Researcher: What is the target, and where is the site?

Modeller: It is cytidine deaminase from Roseimaritima, possibly just one domain of it. The site covers a helix near the N-terminus and neighbouring strands and loops. All structures and binding outcomes here are computed from a model, not measured.

Researcher: The target sequence is: MPAPQPSPPQLAELIDAALDARRRAYAPYSRFAVGAAIRTVGGQIFQGCNVENASSGVGICAERTAGVAAVAAGEQEWQAIAIALRGGGTPCGVCRQFLSEFAAELTVISVDAAAPEHPYRVFQLAELYPHGFTRRDLAPSATSATSPPGDPPRNRS

The starting binder, a 121-residue nanobody, is: QVQLVETGGGSVQAGDSLTLSCAASERIDSIVAMGWYRQVPGKEREPVAALGILKGKTNYADSVEGRFTISRDNAKNTMYLRMSSLKPEDTAVYYCAALVSEGPYGAQYYWGQGTQVTVSS

The two are predicted to dock like this:
């Protein structure tokens, strides 16, 4: 039942898929191309790249592009994602929230696409933002029951 | 309709070397990575080695690191797995795999038919 981390050869295959996807990025405004590849628990690989827009709020990141491709194919359980960009990096907050919807445990591989040999680092998604927004945070009775404790300043005897 | 054909399997003794080859039946322009997997009867296929096409980077399973070498001859469009210091636990059917970027859903694996490697003690 657990979704184990990819083995070294599987991790390498996923990295190469992310690097390949990066070559198709549409990033004319920032010139900052990003590729991503998701490996599902069943072993399928879905690729994505960032697609920019003249209005910055309309664009979509590589991680979400790969994720929507996986979901559209009926695959909602994910083992790992590789993300390839200049200098390496981790998913932004929007992409972290998106990814966490589909995998409680997700291996994230951050690949420096510009450096020789494409060095990479491996993380668990939870390590990057351990208190991300989840479905449990939307429970209807989950109101802030904690008022700040606030006794007025005391008059000391 | 792409077929991968493995050759070079056989029976050897522990400590021997053996080289497997994998050729495609036709050219695949969108190959992202190639690799070798192996399967012992009753178990799932396990990855052994991978080779990235873009930069030629290699990666190996811990159990074969230092003993196996994956390589590619671009002129012949053939991938190899050189297996040295073979052990009885390397006995398996070895499959060539190609990860090909195509279609609207990303990448797809193509598999060979497998070649038997048997290592006697």
């Amino acid at each position: 039942m657990p979704a184990p981390q990819p083995s070294p050869p599987q991790l390498a295959e996923l990295i190469d898929a992310a690097l390949d996807a990066r070559r198709r990025a549409y990033a004319p405004y920032s010139r900052f191309a990003v590729g991503a590849a998701i490996r599902t628990v069943g072993g399928q690989i879905f690729q994505g790249c960032n697609v920019e827009n003249a209005s910055s709020g309309v664009g979509i990141c590589a991680e979400r592009t790969a994720g929507v491709a996986a979901v559209a194919a009926g695959e909602q359980e994910w083992q790992a994602i590789a993300i390839a960009l200049r200098g390496g990096g981790t998913p932004c907050g929007v992409c972290r929230q998106f990814l966490s919807e589909f995998a409680a445990e997700l291996t994230v591989i951050s690949v420096d696409a510009a450096a020789p040999e494409h060095p990479y680092r491996v993380f668990q998604l939870a390590e990057l933002y351990p208190h991300g927004f989840t479905r449990r945070d939307l429970a209807p009775s989950a109101t802030s029951a904690t008022s700040p404790p606030g006794d007025p300043p005391r008059n000391r005897s | 309709q792409v077929q991968l054909v493995e050759t070079g399997g056989g029976s050897v003794q522990a400590g021997d070397s053996l080289t497997l080859s994998c050729a495609a039946s036709e050219r695949i322009d969108s190959i992202v990575a190639m690799g070798w997997y192996r399967q012992v009867p009753g178990k799932e296929r396990e990855p052994v080695a991978a080779l990235g096409i873009l930069k030629g980077k290699t990666n190996y399973a811990d159990s074969v690191e230092g003993r196996f070498t994956i390589s590619r001859d671009n002129a012949k469009n053939t991938m190899y797995l050189r297996m040295s210091s073979l052990k009885p636990e390397d006995t398996a059917v070895y499959y060539c795999a190609a990860l090909v970027s195509e279609g609207p859903y990303g990448a797809q694996y193509y598999w060979g038919q497998g070649t038997q490697v048997t290592v006697s003690s």

Numbering runs sequentially along each chain, without an antibody scheme. Each step is compared with the template, the best design so far. Do the binder substitutions V32A in CDR1 and G52S in CDR2 strengthen or weaken the complex?

Modeller: They are predicted to weaken it. One trims a hydrophobic side chain and the other restricts a flexible glycine, but neither design has a reliable pose, so contacts cannot explain the drop. The starting design remains the template.

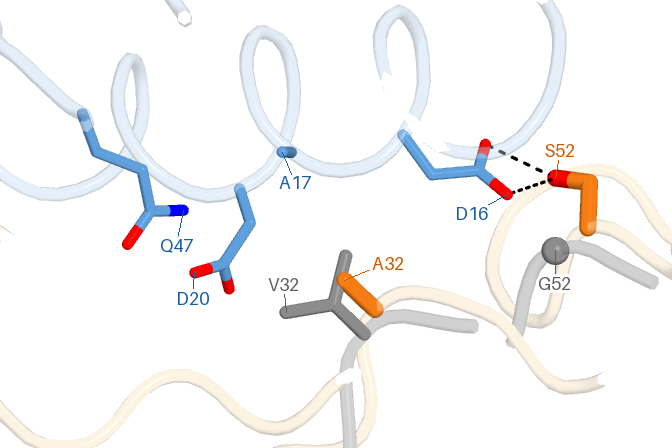
Binder substitutions V32A and G52S with target D16, A17, D20 and Q47; old side chains are gray, new ones orange and target residues blue. Only one of the repeated predictions is pictured each time, with dashes for its possible hydrogen bonds; the text goes by what most predictions agree on, which may be fewer bonds.

Researcher: What's the binding outcome of L54Y in CDR2 with Y105K in CDR3?

Modeller: A predicted improvement, and both enter the template. A credible pose now appears, with binder Y54 against target R23 on the helix and binder K105 grazing target F46 on a strand. An aromatic ring suits an arginine neighbour, but the two substitutions come together, so neither can take the credit.

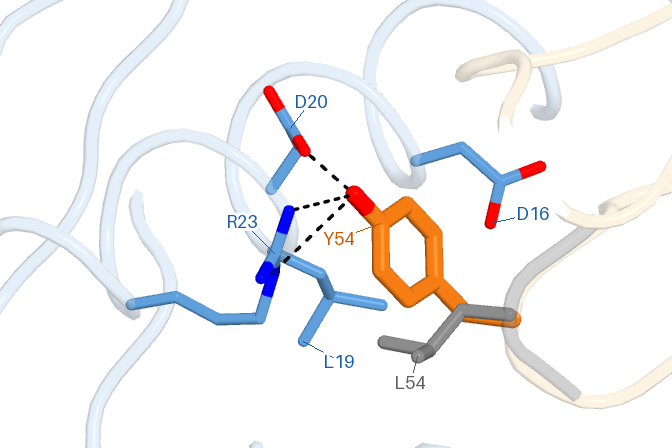
L54Y with target D16, L19, D20 and R23.

Researcher: What's the effect on binding of A50E in CDR2 with K105Q in CDR3?

Modeller: Negative, and strongly so in the prediction. In the template, binder A50 rests on target P9 and E13, while K105 only brushes target F46. The variant has no dependable pose and is dropped. A glutamate beside E13 could bring both crowding and repulsion, though K105Q may contribute.

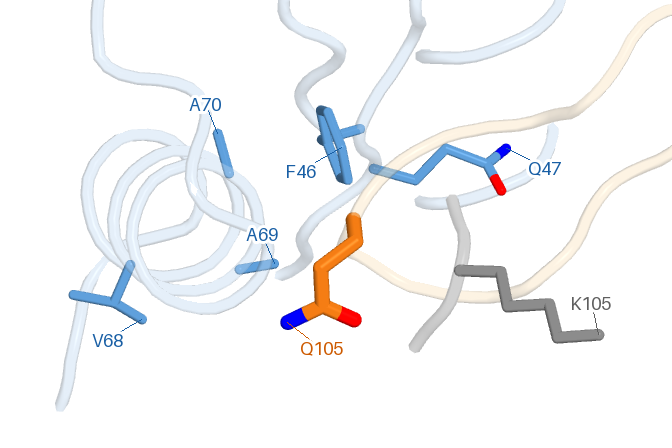
K105Q laid onto the template's pose, with target F46, Q47 and V68 to A70.

Researcher: Hypothetically, would Y109I in CDR3 make binding worse or better?

Modeller: Much worse, as modelled, so the tyrosine stays. Binder Y109 hydrogen-bonds to target E13 and R39 and lies against E13 and I45. Isoleucine is hydrophobic but shorter and has no hydroxyl, which may be why the variant cannot be placed with confidence.

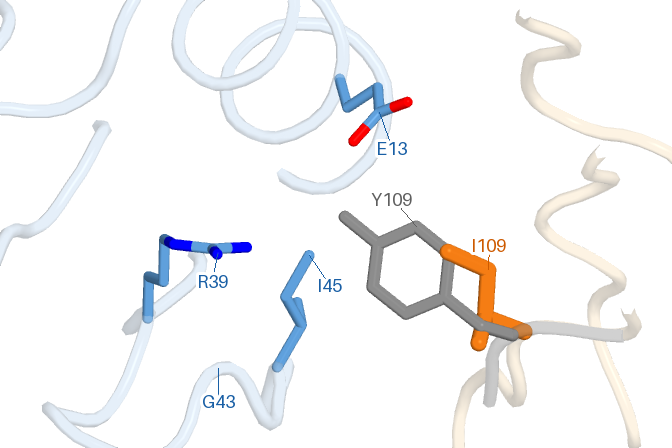
Y109I laid onto the template's pose, with target E13, R39, G43 and I45.

Researcher: True or false: K55P in CDR2 with S101R in CDR3 changes binding very little.

Modeller: False; predicted binding deteriorates, and the template stands. Binder K55 leans on target H118, and binder S101 hydrogen-bonds to target Q47. Proline constrains the backbone, while arginine may be too long for the serine's place. Either could account for the pose becoming uncertain.

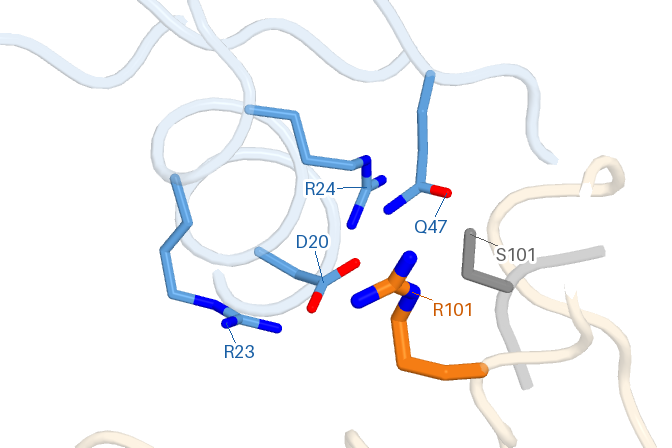
S101R laid onto the template's pose, with target D20, R23, R24 and Q47.

Researcher: Does Y109S in CDR3 strengthen or weaken the complex?

Modeller: It weakens it sharply in the model, leaving no reliable pose, and is discarded. Serine has a hydroxyl, but probably cannot reach target E13 and R39 as tyrosine does, and it has no ring to cover target I45.

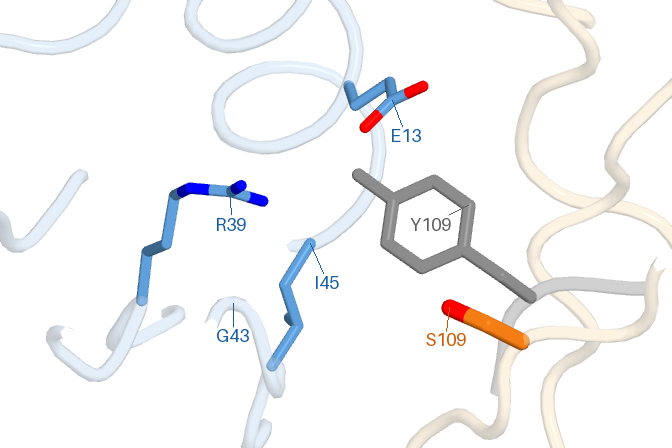
Y109S with target E13, R39, G43 and I45.

Researcher: What's the binding outcome of K55D in CDR2 with A107N in CDR3?

Modeller: A large predicted reduction, so neither is kept. Binder A107 packs against target I45, and their backbones share a hydrogen bond, a close approach that may leave little room for asparagine. K55D replaces the lysine lying on target H118 with a short acid, near an already acidic surface. The pose is no longer credible, and the blame cannot be divided.

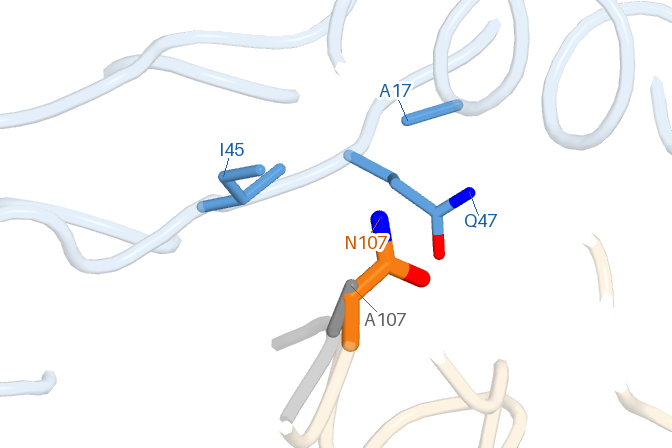
A107N laid onto the template's pose, with target A17, I45 and Q47.

Researcher: What's the effect of A50L and I53Y, both in CDR2?

Modeller: Negative, by a wide predicted margin, and the template is unchanged. Binder A50 sits against target P9 and E13, and I53 just reaches target D16. Both replacements are larger, and the variant finds no convincing pose. With A50E, this suggests limited room at position 50, though neither step isolates it.

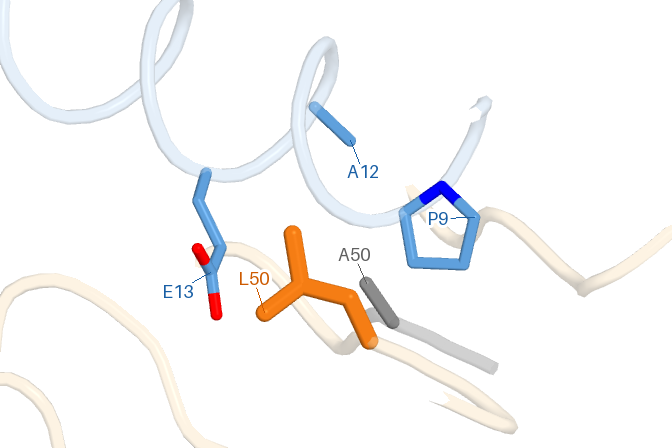
A50L with target P9, A12 and E13.

Researcher: Hypothetically, would G52N in CDR2 with G106L in CDR3 make binding worse or better?

Modeller: Far worse, according to the prediction, so both glycines stay. Binder G52 skims target D16, and G106 skims target I45 and F46. Such light contact need not mean spare room: added side chains could collide with the target or distort the loops. The variant has no reliable pose to show which.

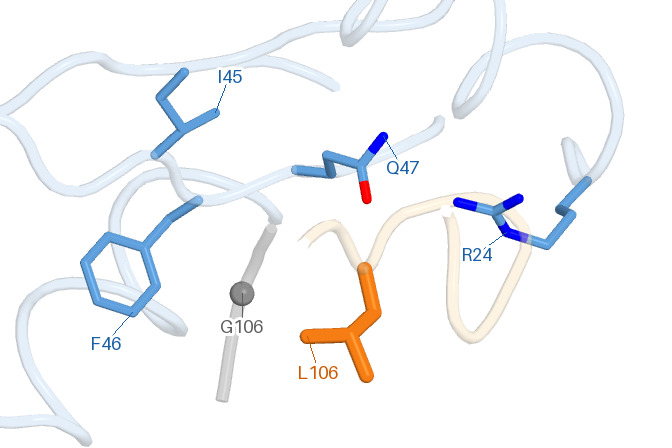
G106L laid onto the template's pose, with target R24, I45, F46 and Q47.

Researcher: True or false: V32T in CDR1 changes binding very little.

Modeller: False; predicted binding improves greatly, and T32 joins the template. Binder V32 packs against target D16, A17 and D20, whereas T32 only grazes D16. Elsewhere, binder K57 gains contact with D16, while the binder's Y37 loses its hydrogen bond to target E13, P47 its contact with Q10, and N59 its contact with A12. These changes do not explain the gain. Threonine has nearly valine's shape with a hydroxyl replacing a methyl, which may suit the neighbouring aspartates better.

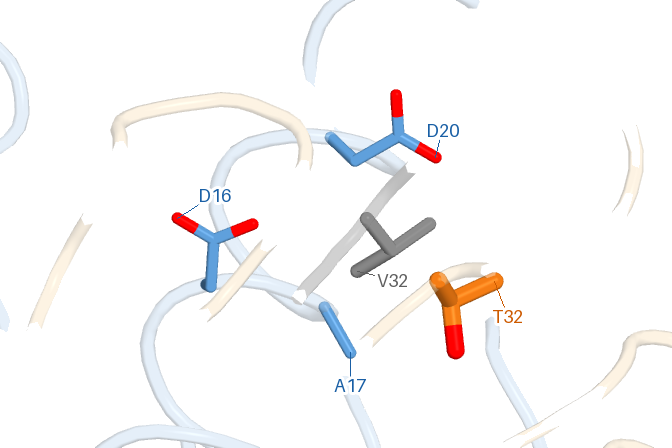
V32T with target D16, A17 and D20.

Researcher: Does A33N, next door in CDR1, strengthen or weaken the complex?

Modeller: It is expected to weaken it greatly, so the alanine is retained. Binder A33 packs against target E13, and with asparagine the pose becomes unreliable. The likely reading is that a methyl fits against the helix here and a larger, polar amide does not.

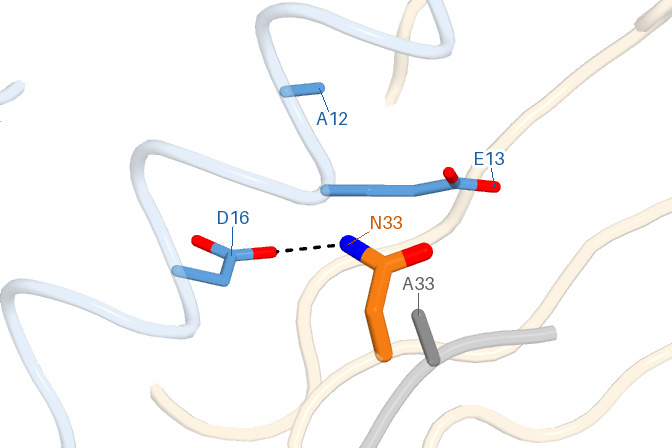
A33N with target A12, E13 and D16.

Researcher: What's the binding outcome of Y109V in CDR3?

Modeller: A steep predicted reduction, with no trustworthy pose, and it is set aside. In this template, binder Y109 hydrogen-bonds to target E13 and R39 and packs against both and G43. Valine, isoleucine and serine all fall short, suggesting that the position needs tyrosine's combination of reach, ring and polar tip.

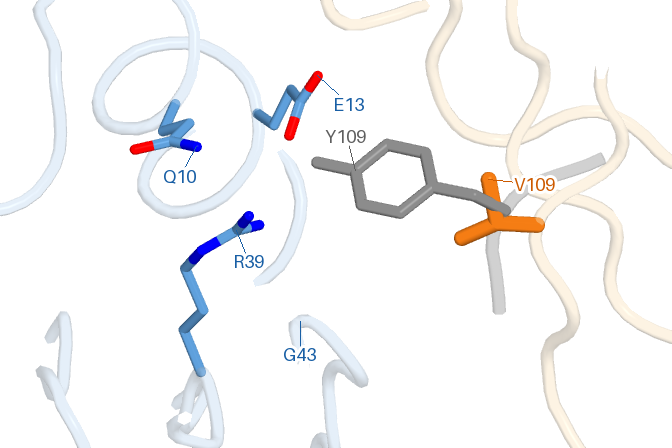
Y109V laid onto the template's pose, with target Q10, E13, R39 and G43.

Researcher: What's the effect of Y54I with K55R in CDR2?

Modeller: Positive, in the prediction, and both are carried forward. Binder I54 keeps the tyrosine's packing on target L19, D20 and R23 and its backbone hydrogen bond to D16, so the ring seems dispensable. Binder R55 keeps the lysine's backbone bond to D16 and its packing on L19 and H118. It adds contact with target I15, D16 and Y120, and a hydrogen bond to the backbone of E117.

Elsewhere, binder T32 settles onto target D16 and A17, and Y37 regains its bond to E13. Binder A50 loses contact with E13, and K57 loses its packing on D16 and its bond to the E117 backbone. Arginine's longer reach and broad hydrogen-bonding tip plausibly help, but its share is not isolated.

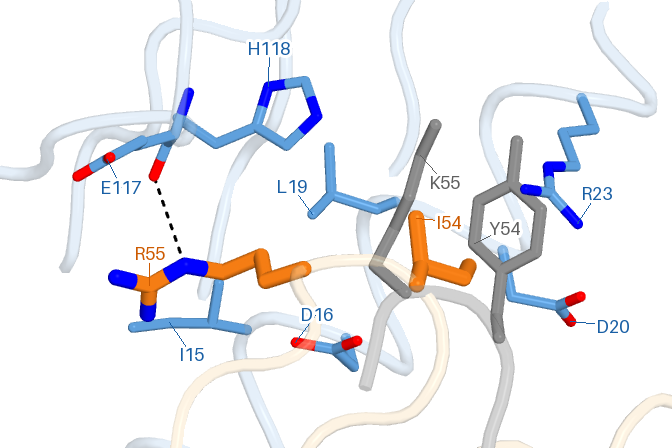
K55R and Y54I with target I15, D16, L19, D20, R23, E117 and H118.

Researcher: Hypothetically, would L99G in CDR3 make binding worse or better?

Modeller: Much worse, as computed, so the leucine remains. Binder L99 packs against target E13 and I45, spanning helix and strand. Glycine removes that side chain and may loosen the loop, either of which could explain why no dependable pose remains.

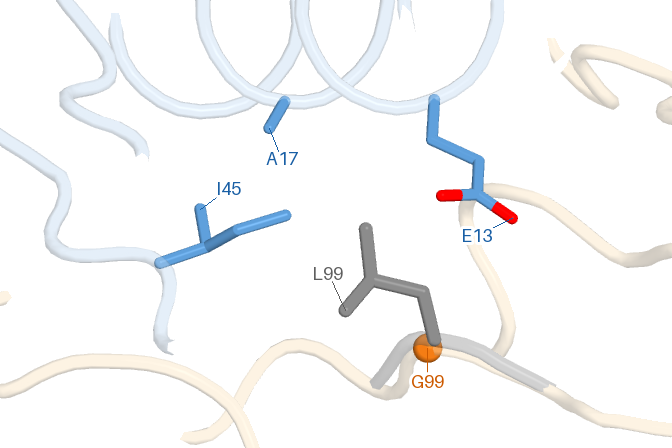
L99G laid onto the template's pose, with target E13, A17 and I45.

Researcher: True or false: S101T with G106S in CDR3 changes binding very little.

Modeller: False; predicted binding deteriorates badly, and neither is kept. Binder S101 hydrogen-bonds to target D20 and Q47, while T101 keeps only the bond to D20. Binder G106 brushes target I45, F46 and Q47, whereas S106 packs on F46. Binder A50 also regains contact with target E13. The lost link to Q47 may matter, as may the loss of glycine's flexibility, but the two cannot be separated.

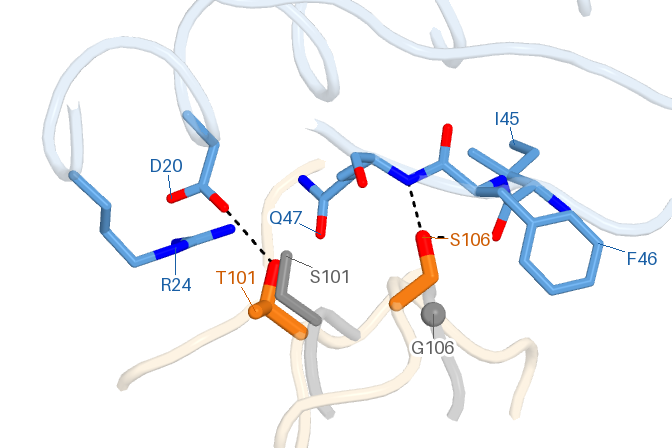
S101T and G106S with target D20, R24, I45, F46 and Q47.

Researcher: Which design is best overall?

Modeller: The one carrying V32T, L54I, K55R and Y105K relative to the start. It is predicted to bind far better, with a confidently modelled interface.

Its sequence is: QVQLVETGGGSVQAGDSLTLSCAASERIDSITAMGWYRQVPGKEREPVAALGIIRGKTNYADSVEGRFTISRDNAKNTMYLRMSSLKPEDTAVYYCAALVSEGPKGAQYYWGQGTQVTVSS

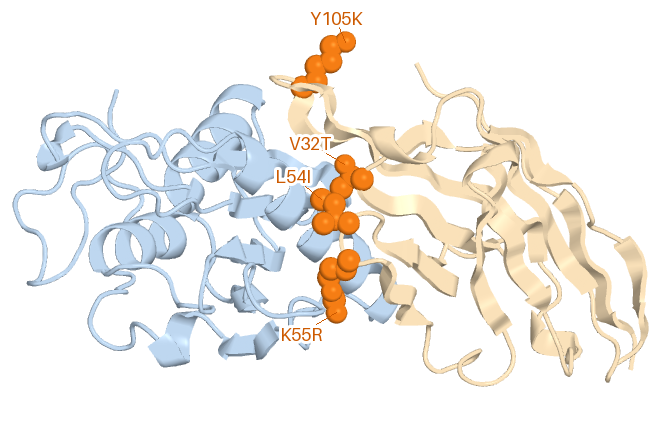
The final complex, with the target pale blue, the binder pale orange and side chains that differ from the start as orange spheres.

Researcher: What does this target want from a binder?

Modeller: The predictions favor a binder that covers the helix around target E13, D16 and D20 and the strand around I45. The best-supported choices, from single substitutions, are tyrosine at binder 109 to link E13 and R39, leucine at 99 to span E13 and I45, a small alanine at 33, and threonine over valine at 32.

In CDR2, the favored design binds target D16 through the backbone of binder residues 53 to 55. It has a hydrophobic side chain at 54, arginine at 55 reaching the E117–H118 loop, and K57 in a salt bridge with E117. In CDR3, binder S101 links target D20 and Q47, and A107 pairs its backbone with I45. Framework Y37 adds a hydrogen bond to target E13.

The predictions argue against shortening binder 99 or 109 and against enlarging 33. On the weaker evidence of paired substitutions, they also disfavor added bulk at 50, 52, 101, 106 and 107, proline at 55, and acids at 50 or 55 facing this acidic surface.